# Side-chain substitutions in a minibinder directed at YtrA

The target, the HTH-type transcriptional repressor YtrA from Planctomycetaceae, is represented by this sequence: MFFQIESGSGVPIFEQICRQVKYAIAQGSFKPGDLLPSVRELAGTLAVNANTIARSYRELQREGIVISVRGTGMEITKEAKTICVKERKRLAQENLTSVLAEAQASELSESEVRTWMDREIRRLWK

The starting design is a 63-residue minibinder: MSFREEVEEIMREIRRVAVDPAVAKLVVFNMREIGRLRPYTEEDVRAYRAILRRVLEQARRSQ

The site combines a largely nonpolar surface, including target Val21, Tyr23, Ala24, Phe30, Pro37 and Leu42, with polar groups such as target Gln20, Asp34, Glu41, Thr45 and Arg88. The binder lays its second helix across this surface, and its third helix reaches target Thr45. All structures and binding effects described here are computed predictions, not measurements.

Each variant is built on, and compared with, the current lead, initially the starting design. Residues belong to the binder unless identified as the target's.

## 1. Tyr48Val and Gln58Lys

Predicted affinity is maintained following Tyr48Val and Gln58Lys, and the current lead stays. Both lie in helix 3, where Tyr48 only grazes target Phe2 and Val48 finds no lasting partner. Lys58 gives up the glutamine's hydrogen bond to target Thr45 and merely brushes target Glu41. Ile51 now packs against that threonine, possibly compensating.

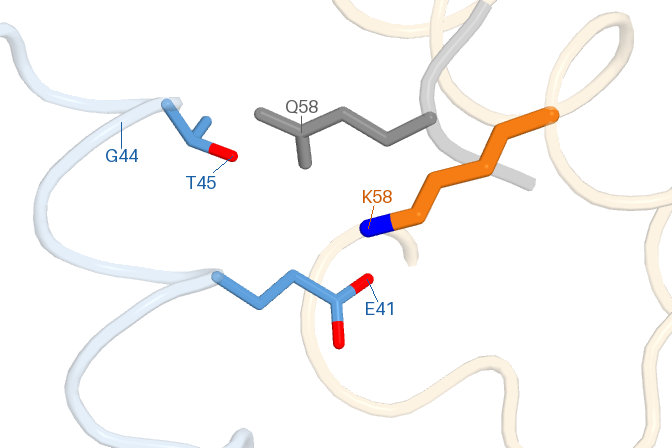
Gln58Lys beside target Glu41, Gly44 and Thr45, with the old side chain in gray, the new one in orange and target residues in blue. In every panel, a dashed line is a polar contact in that particular model; the discussion ignores those that don't recur across predictions.

## 2. Val23His and Asn30Val

With Val23His and Asn30Val, predicted binding goes down, and the pair is dropped. In helix 2, Val23 rests against target Pro37, Glu41 and Thr45, while Asn30 hydrogen-bonds to target Gln20. The variant cannot be placed reliably. A polar ring may suit the first site poorly, and a valine side chain cannot hydrogen-bond at the second.

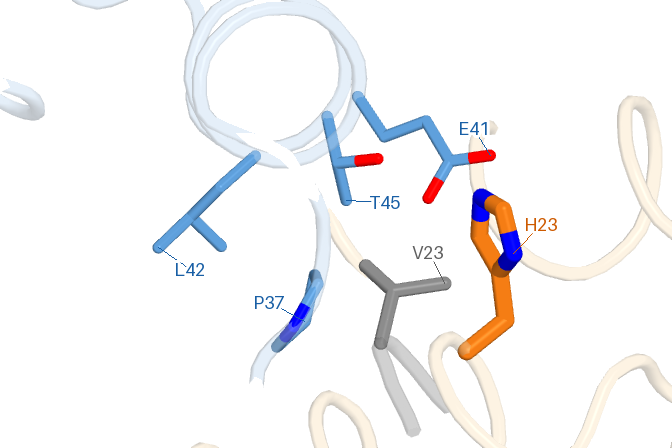
Val23His with target Pro37, Glu41, Leu42 and Thr45.

## 3. Lys25Arg and Phe29Tyr

Lys25Arg and Phe29Tyr appear inconsequential for predicted binding and are not retained. Arg25 reproduces the lysine's salt bridge to target Asp34, packing on target Phe30 and hydrogen bond to the target Ser29 backbone. Tyr29 covers target Tyr23, Ala24 and Gln27 as phenylalanine does, and its added hydrogen bond to target Arg88 brings no evident benefit.

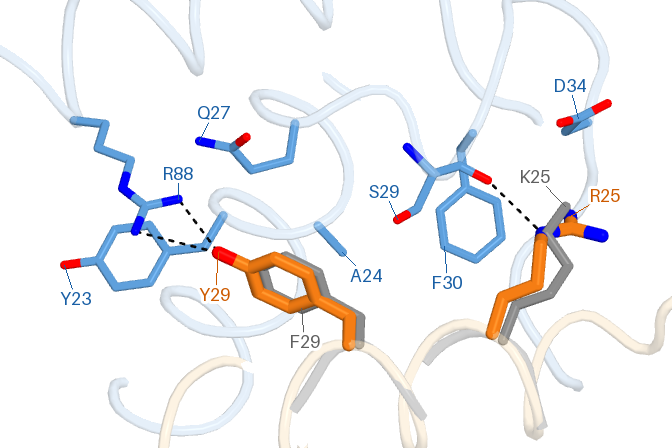
Lys25Arg and Phe29Tyr with target Tyr23, Ala24, Gln27, Ser29, Phe30, Asp34 and Arg88.

## 4. Ala22Val and Val23Leu

The computed outcome of Ala22Val and Val23Leu is a loss, so the current lead stands. Ala22 lies against target Phe30 and Pro37, and Val23 shares the proline. Enlarging both leaves the binding position uncertain, perhaps because the start of helix 2 can no longer approach closely.

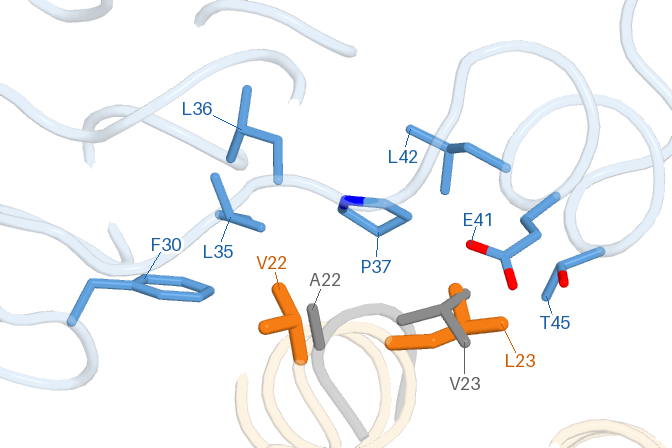
Ala22Val and Val23Leu with target Phe30, Pro37, Glu41 and Thr45.

## 5. Ile34Val

Between Ile34Val and the current lead, the predicted advantage goes to the variant, which becomes the new lead. Late in helix 2, Ile34 packs on target Phe3, whereas Val34, one carbon smaller, meets target Gln4. The shorter side chain may accommodate the target's N-terminus more easily, although this exchange does not clearly explain the gain.

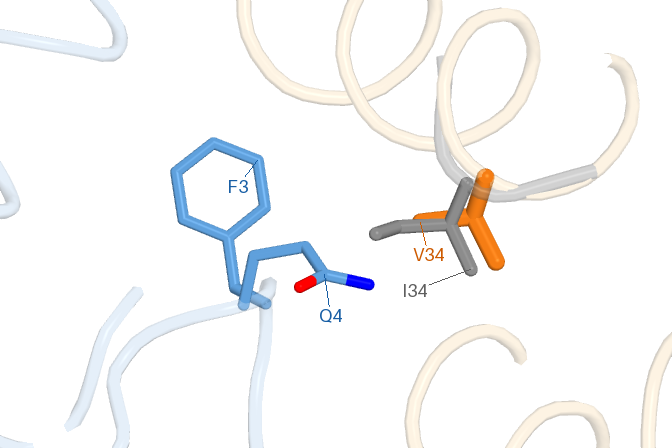
Ile34Val with target Phe3 and Gln4.

## 6. Phe29Leu and Arg54Ser

Predicted affinity decreases sharply following Phe29Leu and Arg54Ser, and neither is kept. The pair replaces the ring covering target Tyr23, Ala24 and Gln27 and removes the helix 3 arginine that hydrogen-bonds to the target Thr45 backbone. No dependable complex emerges. Serine probably cannot reach that backbone, but either substitution could be responsible.

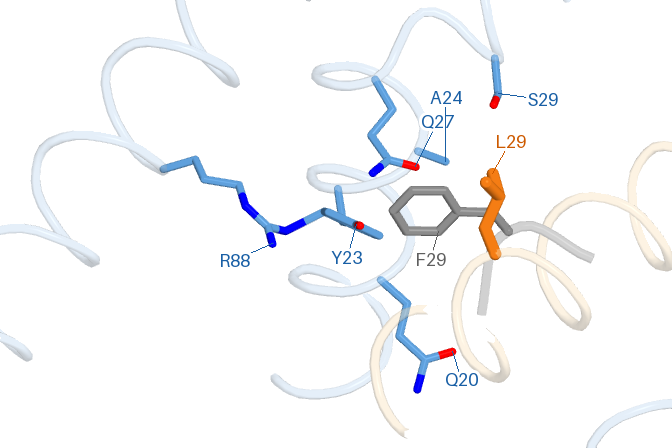
Phe29Leu with target Tyr23, Ala24 and Gln27.

## 7. Ser62Arg

With Ser62Arg, predicted binding stays put, as does the current lead. Near the binder's C-terminus, Ser62 has no regular partner, while Arg62 forms a salt bridge with target Glu41. Such peripheral ion pairs compete with water, which may explain why this one adds so little.

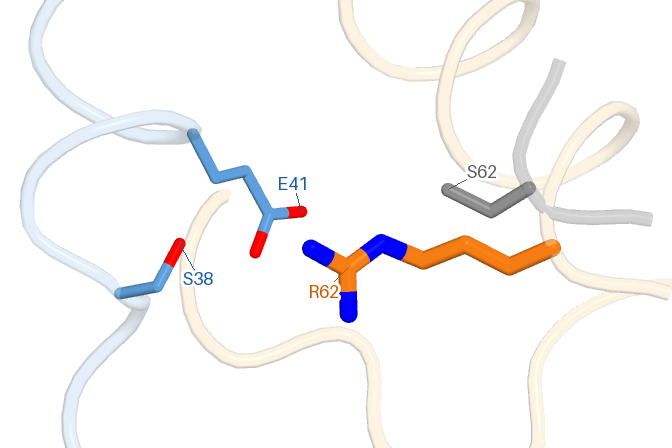
Ser62Arg with target Ser38 and Glu41.

## 8. Ala22Leu and Val34Leu

Ala22Leu and Val34Leu appear strongly detrimental to predicted binding and are discarded. They add bulk at both ends of the helix 2 contact surface, against target Phe30 and Pro37 at one and target Gln4 at the other. As in variant 4, a larger residue 22 accompanies an unresolved binding position, suggesting crowding, though Leu34 may contribute.

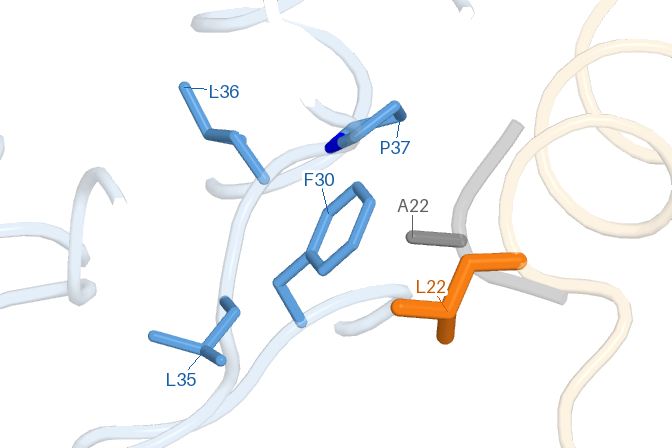
Ala22Leu with target Phe30, Leu35, Leu36 and Pro37.

## 9. Val23Met and Arg36His

The computed outcome of Val23Met and Arg36His is essentially no change, and the current lead is kept. Met23 preserves the valine's contacts and also reaches target Leu42, so a longer, flexible side chain can fit here. His36 relieves the like-charge approach of Arg36 to target Arg88 and packs on target Leu124. Leu26 loses contact with target Val21, which may offset these additions.

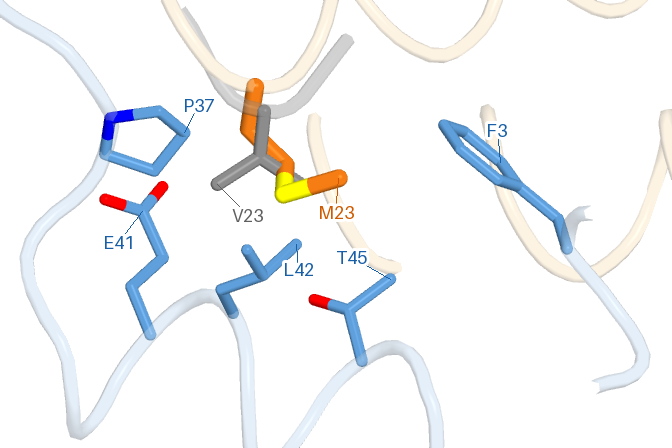
Val23Met with target Pro37, Glu41, Leu42 and Thr45.

## 10. Leu26Met and Phe29Tyr

Against Leu26Met and Phe29Tyr, the current lead holds a large predicted advantage and remains in place. Leu26 sits centrally among target Val21, Phe30, Pro37 and Leu42, and the variant has no trustworthy placement. Since Tyr29 is tolerated in variant 3, suspicion falls on Met26, which may fill this nonpolar hollow less well than branched leucine.

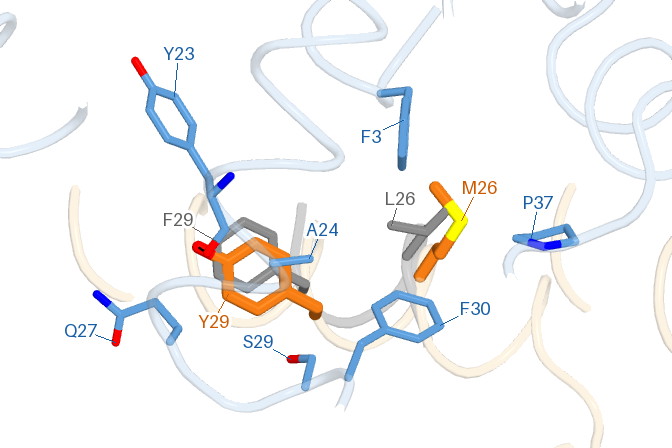
Leu26Met and Phe29Tyr with target Tyr23, Ala24, Gln27, Phe30 and Pro37.

## 11. Phe29Ile and Asn30His

Predicted affinity increases greatly following Phe29Ile and Asn30His, and this variant takes over as the current lead. Ile29 covers target Tyr23, Ala24 and Gln27 with less bulk. Asn30 contacts target Phe3, Gln4 and Gln20, whereas His30 packs on target Met1, Phe2, Phe3 and Gln20 and hydrogen-bonds to the backbone of both phenylalanines. Glu33 also gains packing and a hydrogen bond with target Tyr23. The helix may seat better, but this comparison cannot apportion the credit.

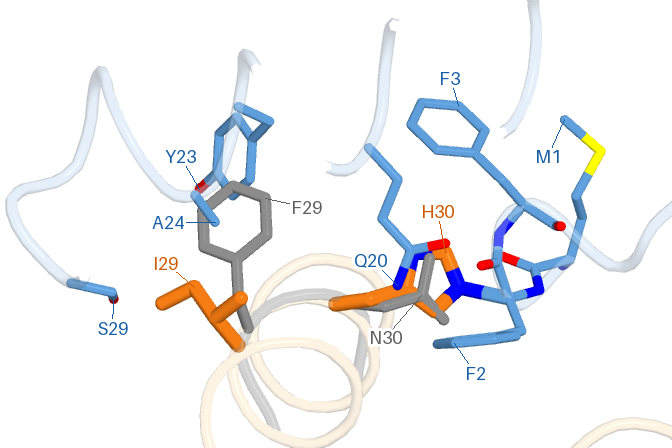
Phe29Ile and Asn30His with target Met1, Phe2, Phe3, Gln20, Tyr23 and Ala24.

## 12. Ile29Phe

With Ile29Phe alone, predicted binding goes far down, so isoleucine stays. Restoring the ring opposite target Tyr23, Ala24 and Gln27 leaves no convincing bound arrangement. This isolates Ile29 as important, at least beside His30. Earlier designs accommodate phenylalanine next to Asn30, so its cost may depend on its neighbour.

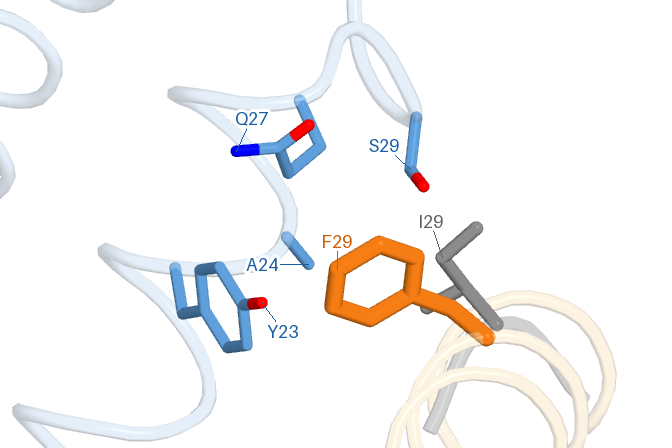
Ile29Phe with target Tyr23, Ala24, Gln27 and Ser29.

## 13. Ile29Phe and Tyr48Phe

Ile29Phe with Tyr48Phe appears highly detrimental to predicted binding and is set aside. Here Phe29 does occupy the isoleucine's patch, while Phe48 loses the tyrosine's faint contact with target Met1. His30 loses its hydrogen bond to the target Phe2 backbone, and Arg54 its packing on target Thr45. Together with variant 12, this suggests that the ring disturbs the fit beyond its own site.

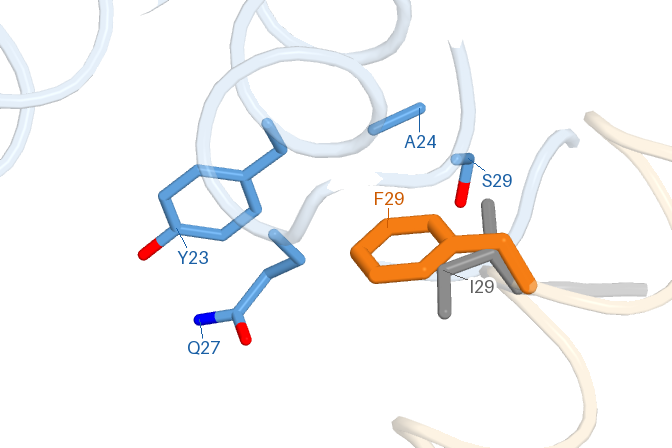
Ile29Phe with target Tyr23, Ala24, Gln27 and Ser29.

## 14. Asp20Met and Glu33Asp

The computed outcome of Asp20Met and Glu33Asp is a heavy loss, and neither goes forward. Asp20, in the loop before helix 2, makes a backbone-mediated hydrogen bond with target Glu41 despite their like charges. Glu33 engages target Tyr23 and Arg88. The variant's placement is uncertain: Asp33 may be too short to reach the tyrosine, or Met20 may remove a stabilizing cap from the helix.

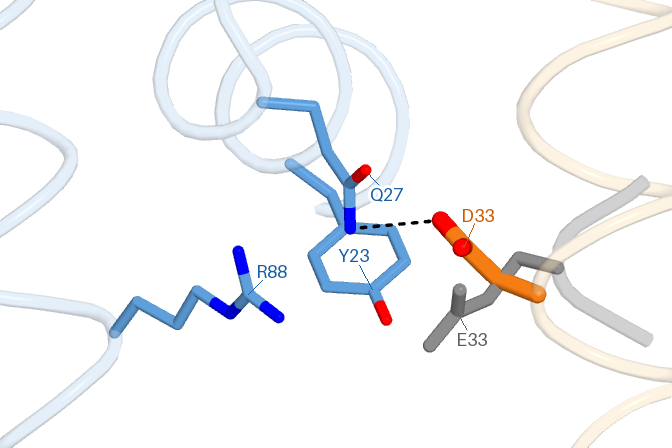
Glu33Asp with target Tyr23, Gln27 and Arg88.

## 15. His30Leu and Glu43Asp

Compared with His30Leu and Glu43Asp, the current lead is far ahead in predicted binding and is retained. The variant yields no credible complex. Glu43, in helix 3, scarcely reaches target Gln4, making position 30 the likelier cause. Leucine, like valine in variant 2, offers no side-chain hydrogen bonds to the target's N-terminus or Gln20.

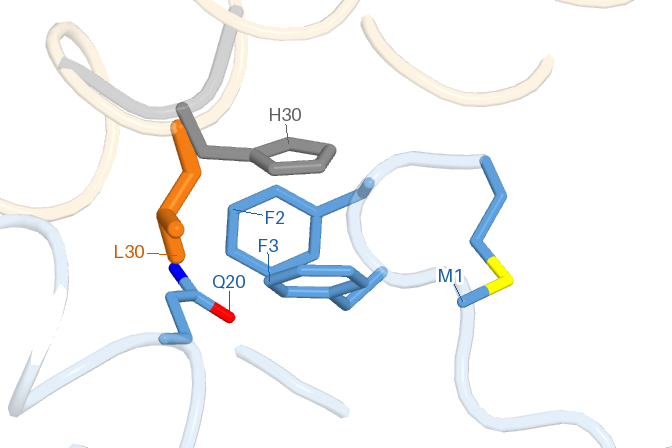
His30Leu, with the variant laid onto the earlier design's pose, beside target Met1, Phe2, Phe3 and Gln20.

## 16. His30Asn and Glu33Met

Predicted affinity increases following His30Asn and Glu33Met, and both pass into the current lead. Asn30 gives up the histidine's N-terminal contacts, but packs on target Gln20 and hydrogen-bonds to its backbone. Met33 keeps the packing on target Tyr23 while losing the hydrogen bond to it and the salt bridge to target Arg88. Methionine may suit the aromatic ring better than a carboxylate does, although the two substitutions are not separated.

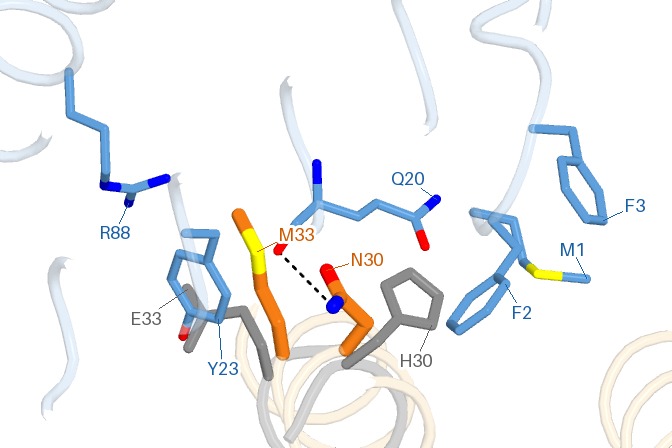
His30Asn and Glu33Met with target Met1, Phe2, Phe3, Gln20, Tyr23 and Arg88.

## 17. Asp44Tyr and Ile51Phe

With Asp44Tyr and Ile51Phe, predicted binding goes down, and the pair is left behind. In helix 3, Asp44 has no stable partner and Ile51 only skims target Thr45. Tyr44 brushes target Gln4, Phe51 packs on target Phe3 and Leu46, and Val55 gains contact with the threonine. These added contacts do not explain the decline.

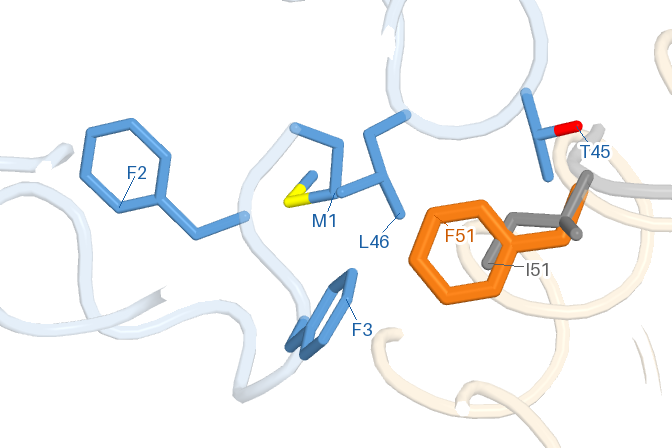
Ile51Phe with target Phe3, Thr45 and Leu46.

## 18. Gln58Arg

Gln58Arg appears inconsequential for predicted binding, so glutamine remains. Gln58 hydrogen-bonds to target Thr45 and the target Glu41 backbone. Arg58 instead forms a salt bridge with that glutamate and packs on target Gly44, but approaches the like charge of target Arg40. Gains and losses plausibly cancel.

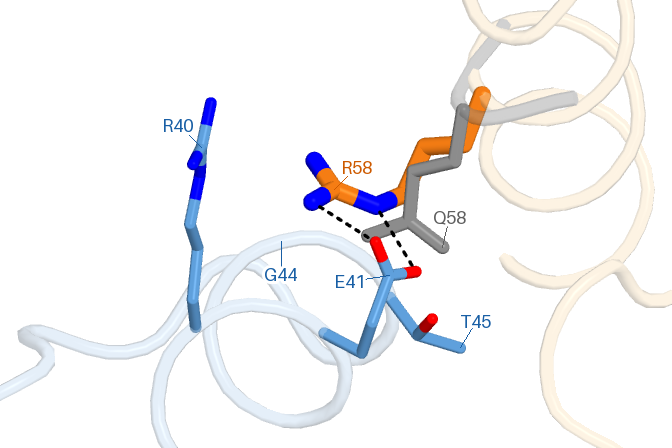
Gln58Arg with target Arg40, Glu41, Gly44 and Thr45.

## 19. Arg54Tyr and Gln58Ser

The computed outcome of Arg54Tyr and Gln58Ser is a severe loss, leaving the current lead unchanged. Arg54 hydrogen-bonds to the backbone of target Gly44 and Thr45 and packs on target Thr45 and Ala47, while Gln58 holds target Glu41 and Thr45. Without both, the binder has no well-defined position. Position 58 tolerates lysine and arginine, and variant 6 also suffers without Arg54, which points to the arginine without isolating it.

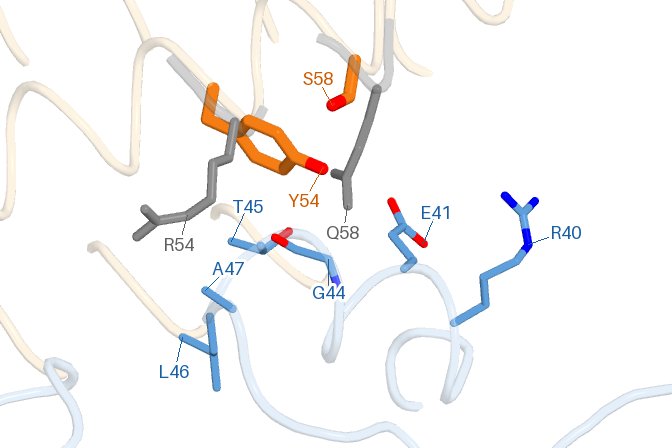
Arg54Tyr and Gln58Ser with target Glu41, Gly44, Thr45 and Ala47.

## What the target asks of a binder

The best design overall is variant 16, which differs from the start by Phe29Ile, Glu33Met and Ile34Val. It is predicted to bind far better than the starting design, with a confidently modelled interface.

Its sequence is: MSFREEVEEIMREIRRVAVDPAVAKLVVINMRMVGRLRPYTEEDVRAYRAILRRVLEQARRSQ

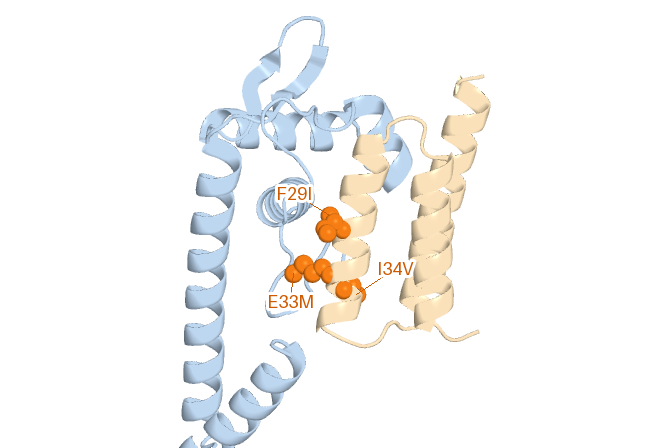
The final complex, with the target in pale blue, the binder in pale orange and side chains that differ from the start as orange spheres.

The predictions favor a closely fitted, mostly nonpolar face on helix 2. Small Ala22 lies against target Phe30 and Pro37, valine or methionine serves at 23, and Leu26 fills the hollow by target Val21 and Leu42. Ile29, the best-supported choice, covers target Tyr23, Ala24 and Gln27. Met33 adds packing on that tyrosine, and compact Val34 meets the target's N-terminus.

Around this face, the predictions favor lysine or arginine at 25 for target Asp34, and a hydrogen-bonding asparagine or histidine at 30 near target Gln20. Helix 3 contributes Arg54, directed at the backbone of target Gly44 and Thr45, and a long polar residue at 58 near target Glu41.

The modelled results argue against phenylalanine at 29, at least beside His30. Less certainly, since the evidence comes from paired substitutions, they disfavor bulk at 22, methionine at 26, aliphatic residues at 30, loss of Arg54, the Asp20Met and Glu33Asp combination, and aromatic rings added at 44 and 51. Extra salt bridges to target Glu41 bring no predicted gain, so a close fit along helix 2 appears to matter more than added contacts at the rim.